# Nanobody interface with a cupin domain-containing protein

The target is a cupin domain-containing protein from unclassified Halobacteriales.

Target sequence: MSEQASTPQIRRVEDIEYESVGAADGMEKGVLVGEEHGAPNLAIRRFTLAPGGSVPRHTNEIEHEQYVLEGEYVVGIDDTEYTVSAGDTLHIPAGVVHWYRNEGDEQGAFLCAVPTGDDEIKLVE

Starting nanobody, numbered sequentially along its chain: DVQLQESGGGLVQAGGSLRLSCAASGSILSFNMMGWWRQAPGKEREFVARIAKSGSILLADSVKGRFTISIDSAENTLALQMNRLKPEDTAVYYCFAFRGKTYWGQGTQVTVSS

Backbone model:
Amino acid sequence: MSEQASTPQIRRVEDIEYESVGAADGMEKGVLVGEEHGAPNLAIRRFTLAPGGSVPRHTNEIEHEQYVLEGEYVVGIDDTEYTVSAGDTLHIPAGVVHWYRNEGDEQGAFLCAVPTGDDEIKLVE
Amino acid sequence: DVQLQESGGGLVQAGGSLRLSCAASGSILSFNMMGWWRQAPGKEREFVARIAKSGSILLADSVKGRFTISIDSAENTLALQMNRLKPEDTAVYYCFAFRGKTYWGQGTQVTVSS
């Protein structure tokens, strides 16, 4: 068992590194706190979605819980489209096909909480 | 921060062409996405075209076949080639860029006379 005792962490906003999400157009991801910061069970990520940005249909092996921080955008989950806006909360079950599209001129953003471990994006054709 | 400056707007007759350019402070290749939105008088700002870092391009239906978006890395500019212009293309055109947050230019006027 490769366990390390958890150490308290304060992650400052200016120290969060954001990376482009390669499977998406106009999405960036920042790991606010996660396994690489000593959090053994959960990770919190922040995603941004540019005006006109999109994420194609995909699945993940783990569930995603999301809290919308900014903007108003469309999320497809299975065969249903939802318009979400700041303050909304989403549960996307493991293995469920979903996608995003920001049709507005305001940036979208959400927090995403996931279990630690595999969070591979699997594109659906 | 990032500054965006549009140029190339002006008055043109219907059926004509214009090429808009957007210069960015810093490397244009560093942005996750860049594009163009436009706003006609009394209307909401509407999407025109965007190009992602992957090279993926999306055009609004109203401009497909007439407008082309591209990046000129040598000149460090984003371009919008607008052909077969119509009076309904009259608007202020805004460049935008995305890296961490969204940046907007100040806009350039395009006027298409019939």

Every structure and binding effect described here is computed rather than measured.

## CDR2 and CDR3 around target Asp25 and Glu28

Round 1 combines p.Ala52Lys in the binder's CDR2 with p.Phe96Trp and p.Arg99His in CDR3, for a large predicted loss. In the starting design, Ala52 rests against target Asp25, while Phe96 and Arg99 only graze target Pro51 and Glu28, respectively. The variant cannot be placed reliably on the target, so no single mutation can be blamed. The starting design remains the parent sequence, the best so far and the basis for the next round.

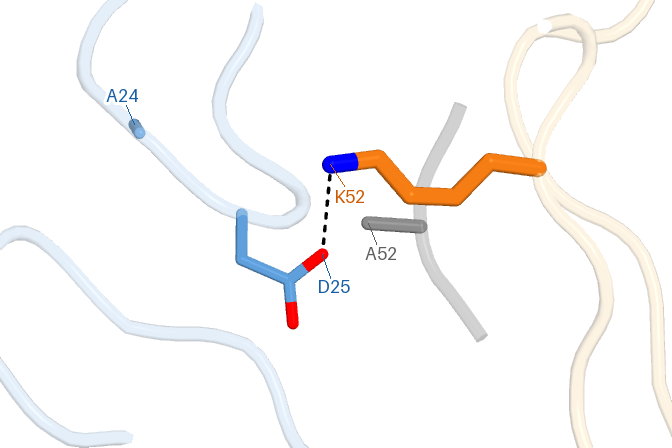
The p.Ala52Lys mutation beside target Ala24 and Asp25, with the old side chain gray, the new one orange and target residues blue. Here and below, any dashes link polar atoms that lie close in one sampled model; the text follows the consensus of the predictions, so the two can differ.

In round 2, p.Phe98Thr in CDR3 is predicted to weaken binding greatly. The binder's Phe98 lies across target Gly26, Glu28, Thr48, Ala50 and Gln107, and with threonine there, no dependable binding arrangement emerges. A small polar side chain probably cannot cover the surface that the flat ring spans.

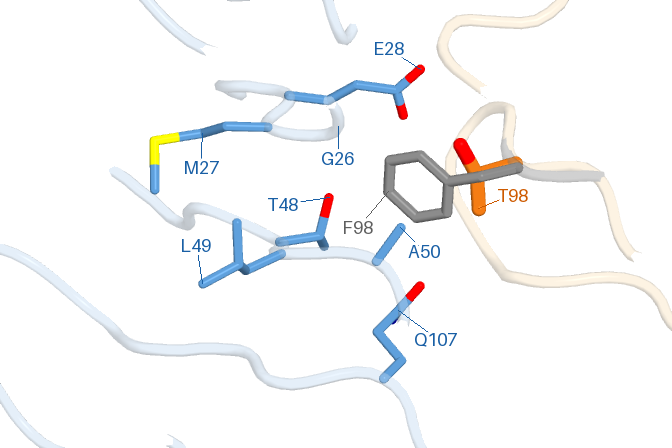
The p.Phe98Thr mutation among target Gly26, Glu28, Thr48, Ala50 and Gln107.

Round 3 makes p.Arg99Asp in CDR3, a predicted gain. Arg99 only brushes target Glu28, and Asp99 has no lasting contact. Elsewhere, binder Trp37 gains packing against target Gly52 and a hydrogen bond to the target Gly104 backbone, and binder Phe47 reaches target Glu103. Binder Asn32 lets go of target Ser20 and Gly26. The benefit may therefore be indirect, through a shift in how the nanobody sits. Asp99 enters the parent sequence.

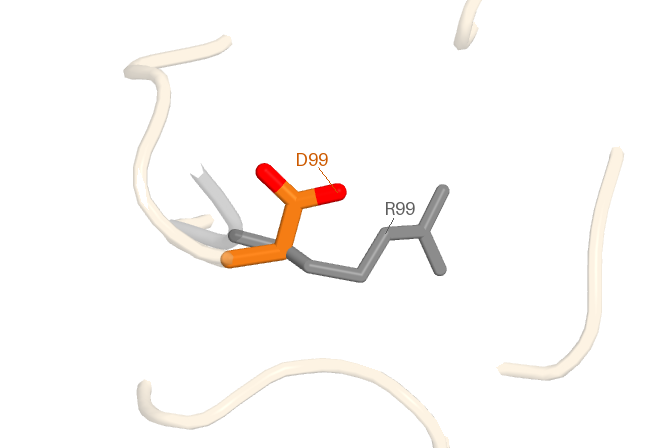
The p.Arg99Asp mutation, with the old binder laid onto the new pose and no target residue near enough to draw.

Round 4 brings together p.Ala52Val, p.Phe98Gln and p.Gly100Val, and the predicted loss is large. In the parent sequence, Ala52 touches target Asp25, Phe98 covers target Gly26 and Ala50, and Gly100 skims target Glu28. The variant yields no trustworthy complex. Given round 2, losing the ring is a plausible cause, although either valine could contribute.

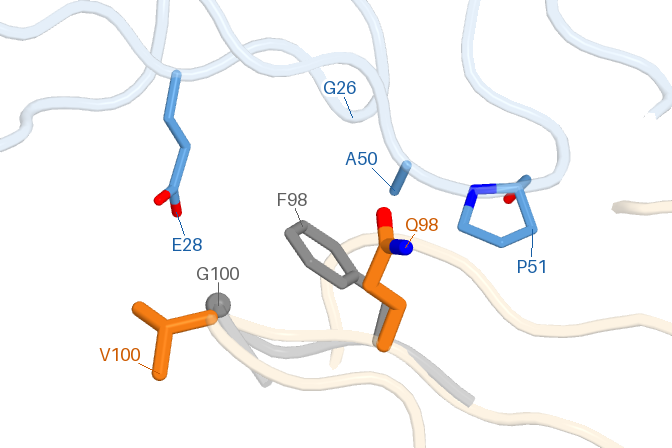
The p.Phe98Gln and p.Gly100Val mutations laid onto the earlier pose, near target Gly26, Glu28, Ala50 and Pro51.

The CDR2 mutation of round 5, p.Ser56Tyr, is predicted to weaken binding. Both side chains make only marginal contact with target Asp25, so the ring adds bulk without finding a new partner. Binder Met33 and Trp37 leave target Gly52, and Trp37 loses its bond to target Gly104, while binder Asn32 recovers target Ser20 and Gly26. This exchange does not clearly explain the loss.

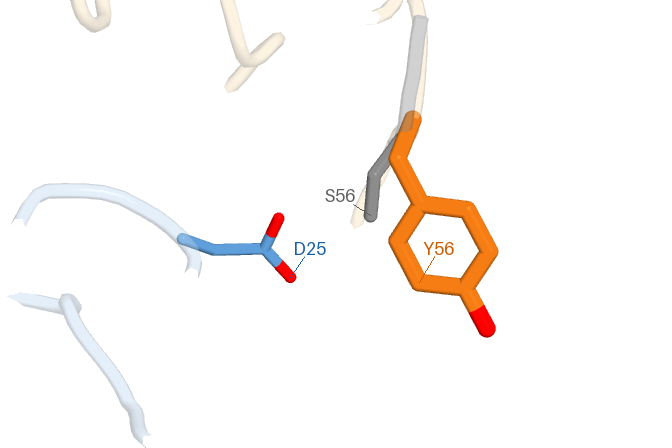
The p.Ser56Tyr mutation beside target Asp25, with the old binder laid onto the new pose.

Round 6 introduces p.Gly100Asn in CDR3 and is predicted to strengthen binding. Where glycine hardly reaches target Glu28, Asn100 packs against target Tyr18 and Glu28, hydrogen-bonds to target Thr48, and bonds through its backbone to target Gln107. The surrounding contacts shift just as in round 5, which suggests that the gain comes from the asparagine's own interactions. Asn100 joins Asp99 in the parent sequence.

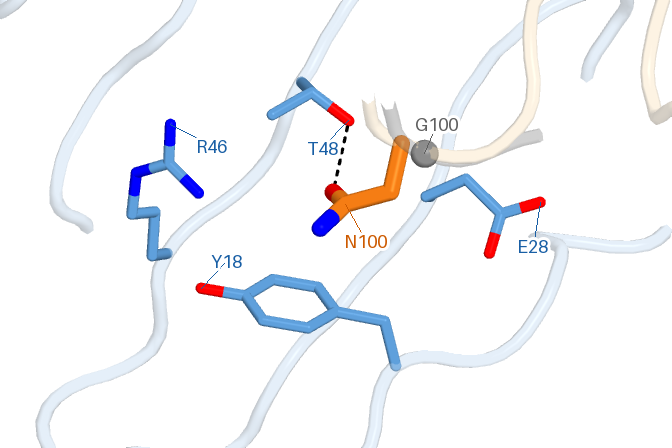
The p.Gly100Asn mutation among target Tyr18, Glu28, Arg46 and Thr48, with the old binder laid onto the new pose.

## The target loops bearing Asp25 and Pro51

In round 7, p.Arg50Thr and p.Ser54Ile in CDR2, with p.Asp99Glu in CDR3, give a large predicted loss. Binder Arg50 forms a salt bridge with target Asp25 and hydrogen-bonds to target Ser54 and the target Gly52 backbone. The binder's own Ser54 also bonds to target Asp25, and its Asp99 now lies near the like-charged target Glu28. The variant has no reliable placement. Removing polar partners of Asp25 may matter, but the mutations cannot be separated.

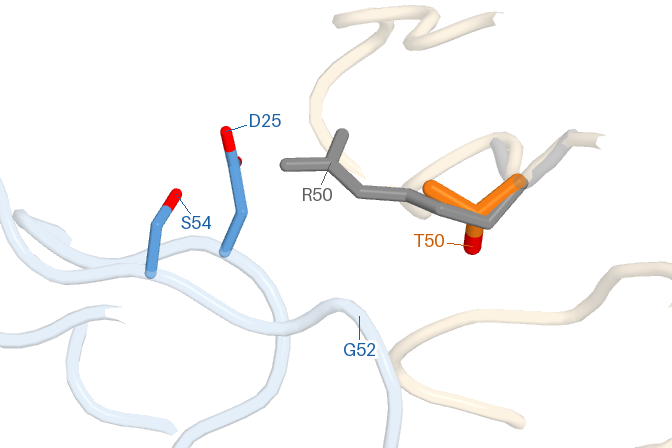
The p.Arg50Thr mutation laid onto the earlier pose, near target Asp25, Gly52 and Ser54.

Round 8, p.Met33Leu in CDR1, leaves predicted binding about the same. Leucine keeps methionine's contacts with target Asp25 and Gly26 and trades target Gly53 for Ala50. Either hydrophobic side chain seems to fill this space adequately, and the parent sequence keeps Met33.

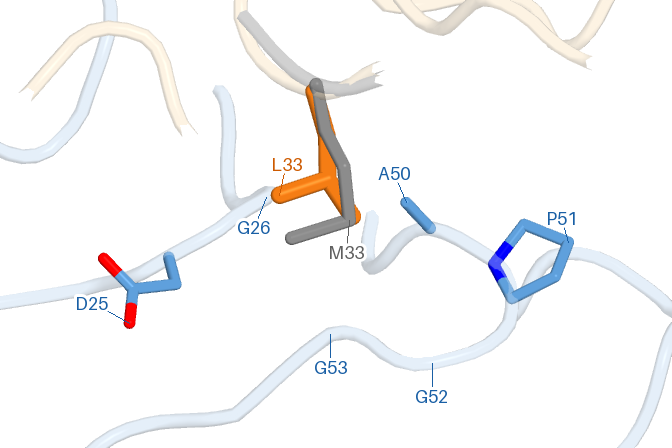
The p.Met33Leu mutation among target Asp25, Gly26, Ala50 and Gly53.

With p.Thr102Pro in CDR3, round 9 produces a predicted loss. Thr102 sits against target Pro51 and hydrogen-bonds to target Gln107 through both side chain and backbone. Proline, which has neither a hydroxyl nor a backbone NH, touches both residues but bonds to neither, a likely reason for the loss. Binder Arg45 also loses packing against target Asp105, as does binder Phe98 against target Met27 and Glu28.

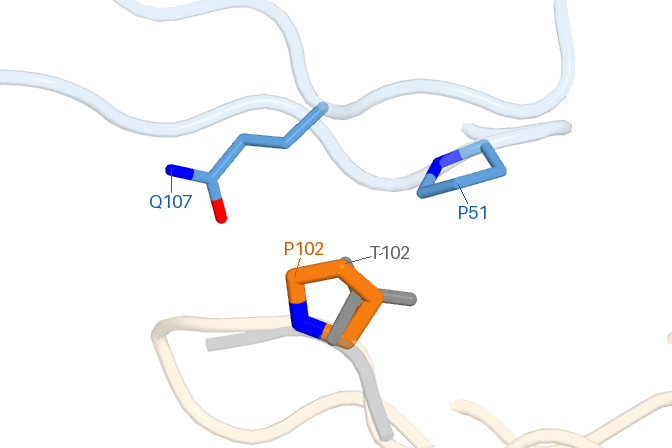
The p.Thr102Pro mutation beside target Pro51 and Gln107.

Round 10 combines p.Leu29Ser and p.Met33Leu in CDR1 with p.Leu58Lys in CDR2, and the predicted effect is neutral. Binder position 29 has no persistent contact either way, Leu33 behaves as in round 8, and Lys58 gives up leucine's faint touch on target Gly52. Positions 29 and 58 appear peripheral. None of these mutations is carried forward from this round.

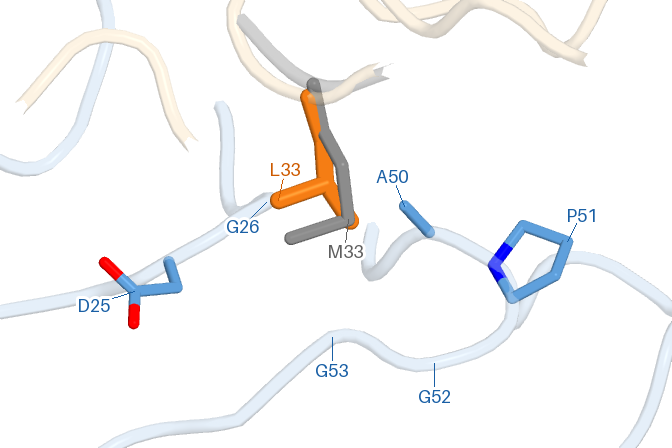
The p.Met33Leu mutation of round 10 near target Asp25, Gly26, Ala50 and Gly53.

Round 11 tests p.Ser56Asn in CDR2, with essentially no predicted change. Serine hydrogen-bonds to target Asp25 in the current parent sequence, and asparagine preserves that bond while adding some packing. Either small polar residue seems to suit the carboxylate, and Ser56 stays.

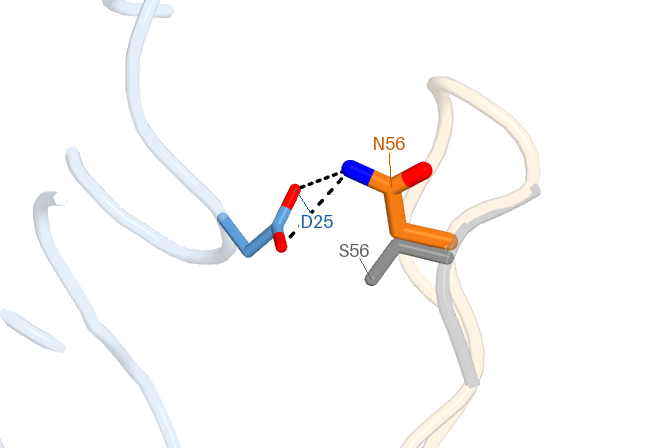
The p.Ser56Asn mutation beside target Asp25.

## CDR3 along target Thr48 and Gln107

In round 12, p.Phe98Tyr is predicted to weaken binding. Phe98 by now contacts target Gly26, Met27, Glu28, Thr48, Leu49, Ala50 and Gln107. Tyrosine gains a hydrogen bond to Glu28 but packs against only Gly26 and Ala50. Binder Asn32 loses contacts with target Ser20, Gly26 and Met27, while binder Met33 and Trp37 settle onto target Gly52. Accommodating the hydroxyl may cost more in packing than the new bond returns.

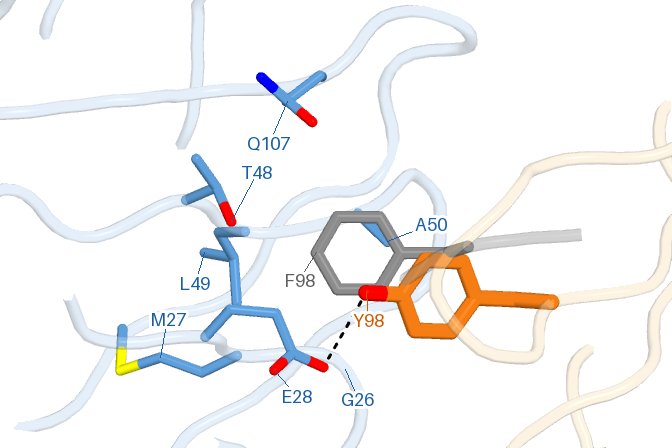
The p.Phe98Tyr mutation among target Gly26, Glu28, Thr48, Ala50 and Gln107.

Round 13 tries p.Asn100Arg, a predicted loss. Arginine still leans on target Tyr18, but loses the packing against target Glu28 and the bond to target Gln107, and it bonds to target Thr48 only through its backbone. Despite its positive charge, it forms no salt bridge with Glu28. The shorter amide appears to fit this site better.

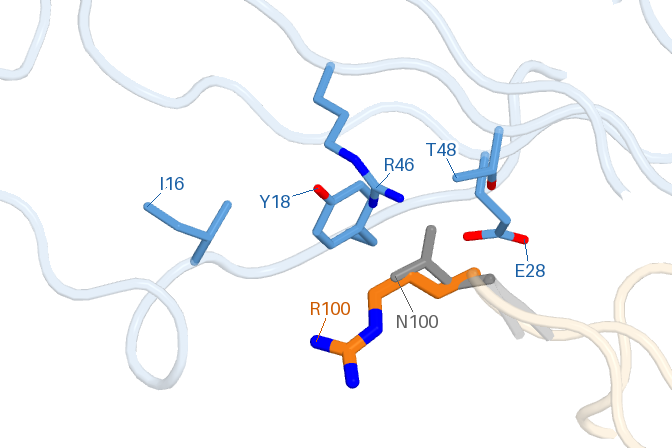
The p.Asn100Arg mutation among target Ile16, Tyr18, Glu28, Arg46 and Thr48.

The mutation in round 14 is p.Thr102Asn, which is predicted to weaken binding. Asparagine only grazes target Ala50 and Pro51 and makes neither of threonine's bonds to target Gln107. Binder Asn32, Met33 and Trp37 change contacts as in round 12. Together with the proline result, this suggests that position 102 depends on well-placed bonds to Gln107, which polarity alone does not secure.

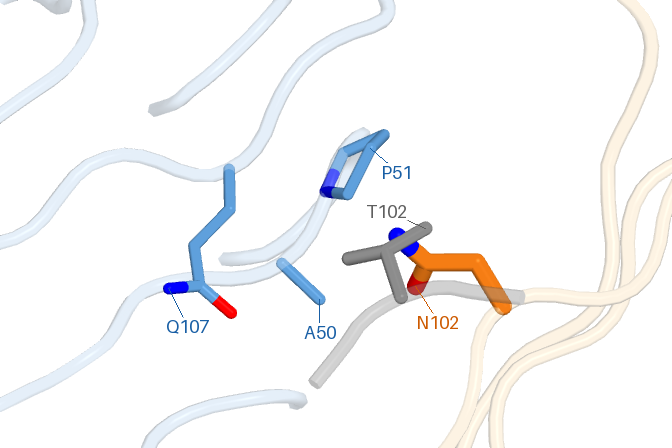
The p.Thr102Asn mutation beside target Ala50, Pro51 and Gln107.

## The CDRs across target Gly26 and its surroundings

Round 15 places p.Asn32His in CDR1, for a large predicted loss. Asn32 hydrogen-bonds to target Ser20 and Glu28 and to the backbone of target Gly26 and Met27, whereas histidine merely rests on Ser20. Binder Phe98 also loses target Met27 and Leu49, and binder Asn100 loses target Glu28. A compact amide can donate and accept hydrogen bonds at once, in a geometry that the bulkier ring apparently cannot match.

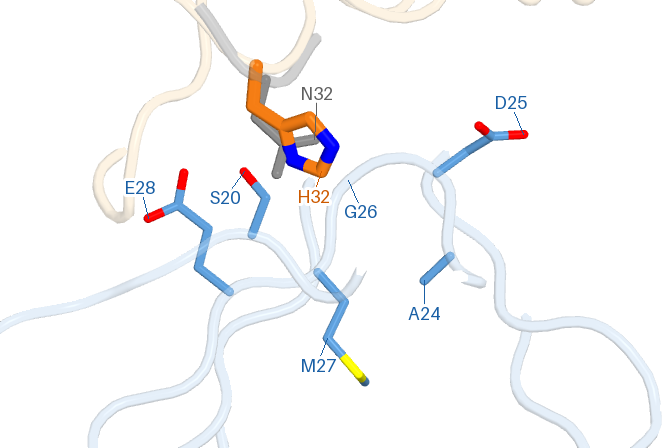
The p.Asn32His mutation among target Ser20, Gly26, Met27 and Glu28.

Round 16 joins p.Met33Leu, p.Arg50His and p.Phe96Met, one in each CDR, and is predicted to strengthen binding. Leu33 keeps target Gly26 but not Asp25 or Gly53. His50 lies against target Gly52, without arginine's hydrogen bonds or its salt bridge to target Asp25. Met96 touches target Pro51 more lightly than phenylalanine does. These sparser contacts do not explain the gain. Because p.Met33Leu alone is neutral, the other mutations or the combination probably matter. All three pass into the parent sequence.

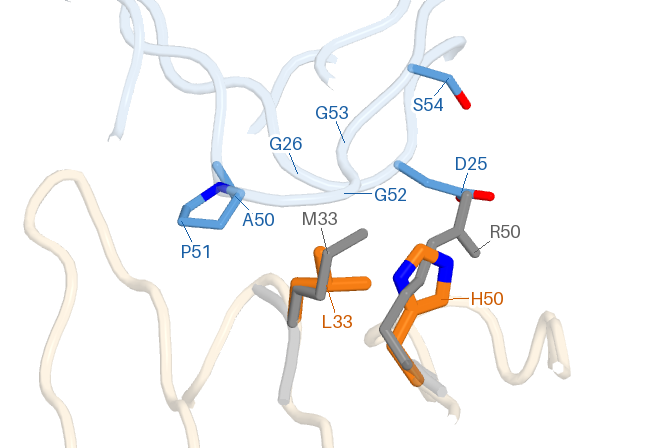
The p.Met33Leu and p.Arg50His mutations near target Asp25, Gly26, Gly52, Gly53 and Ser54.

In round 17, p.Asn100Asp brings a predicted loss. Aspartate retains the packing against target Tyr18 and Glu28, but bonds to target Thr48 only through its backbone and loses the bond to target Gln107. Binder Asp99 no longer sits close to the like charge of target Glu28, yet this does not compensate. Arginine gives up the same bonds, so their loss is a likelier explanation than the sign of the charge.

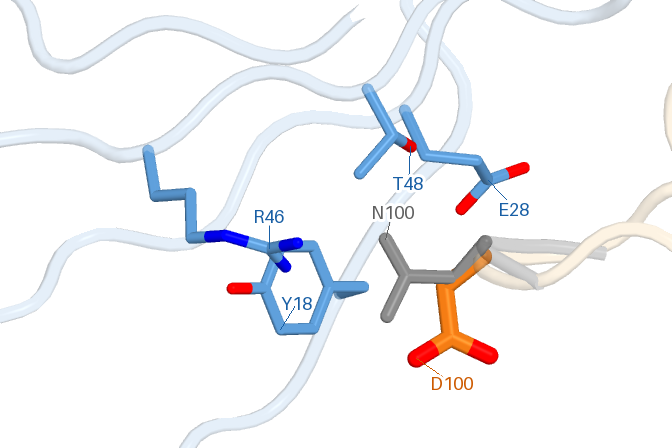
The p.Asn100Asp mutation among target Tyr18, Glu28, Arg46 and Thr48.

Round 18 combines p.Asn32Asp, p.Ser56Glu and p.Phe98Ile, which together are predicted to weaken binding sharply. They alter the Asn32 hydrogen-bond network, the Ser56 bond to target Asp25 and the broad Phe98 contact, and no credible complex results. New negative charges near target Asp25 and Glu28 may be repelled, and the missing ring probably hurts, but their separate effects are unknown.

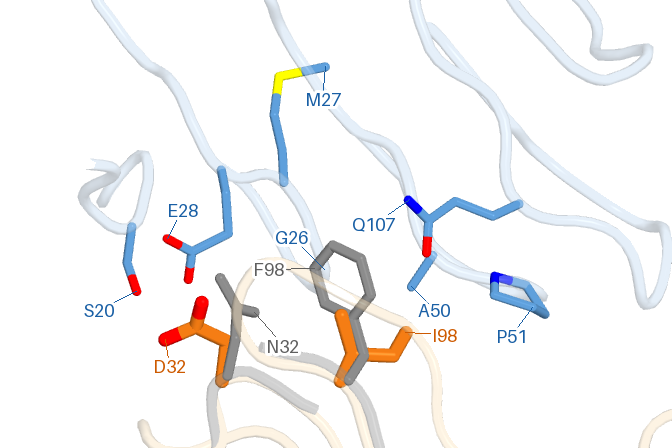
The p.Phe98Ile and p.Asn32Asp mutations laid onto the earlier pose, near target Ser20, Gly26, Glu28, Ala50 and Gln107.

## The whole interface

The best design is the round 16 sequence, which carries p.Met33Leu, p.Arg50His, p.Phe96Met, p.Arg99Asp and p.Gly100Asn. It shows a large predicted gain over the start, and its interface is modelled with confidence.

Final sequence: DVQLQESGGGLVQAGGSLRLSCAASGSILSFNLMGWWRQAPGKEREFVAHIAKSGSILLADSVKGRFTISIDSAENTLALQMNRLKPEDTAVYYCMAFDNKTYWGQGTQVTVSS

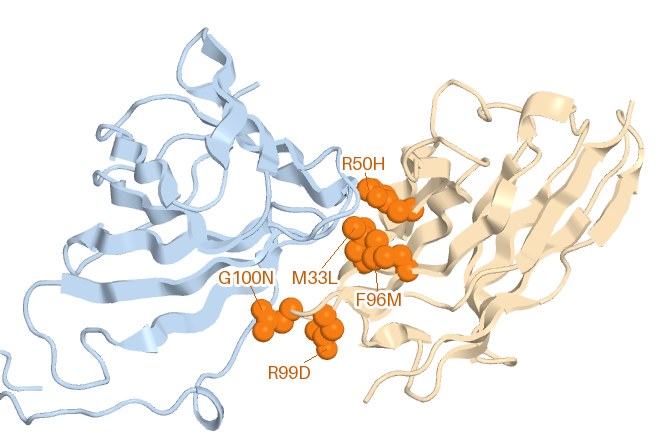
The final complex, with the target pale blue, the binder pale orange and side chains that differ from the start as orange spheres.

The predictions favor a binder built around Phe98, a plain aromatic ring lying across target residues 26 to 28 and 48 to 50. Around it they favor short, neutral hydrogen-bonding side chains: Asn32 for target Ser20, Glu28 and the nearby backbone, Asn100 for target Thr48 and Gln107, and Thr102 for target Gln107. The binder's framework residues Trp37, Arg45 and Trp104 together cover target Pro51 and Asp105, although no mutation tests them.

There is more latitude elsewhere. Binder position 33 accepts methionine or leucine, and position 56 accepts serine or asparagine facing target Asp25. Aspartate is favored over arginine at position 99, for no clear local reason, and His50 and Met96 are supported only as a set with Leu33.

The predictions argue against removing or hydroxylating the Phe98 ring, and against histidine at 32, tyrosine at 56, arginine or aspartate at 100, and proline or asparagine at 102. They favor keeping the ring's broad packing and the hydrogen bonds around it intact.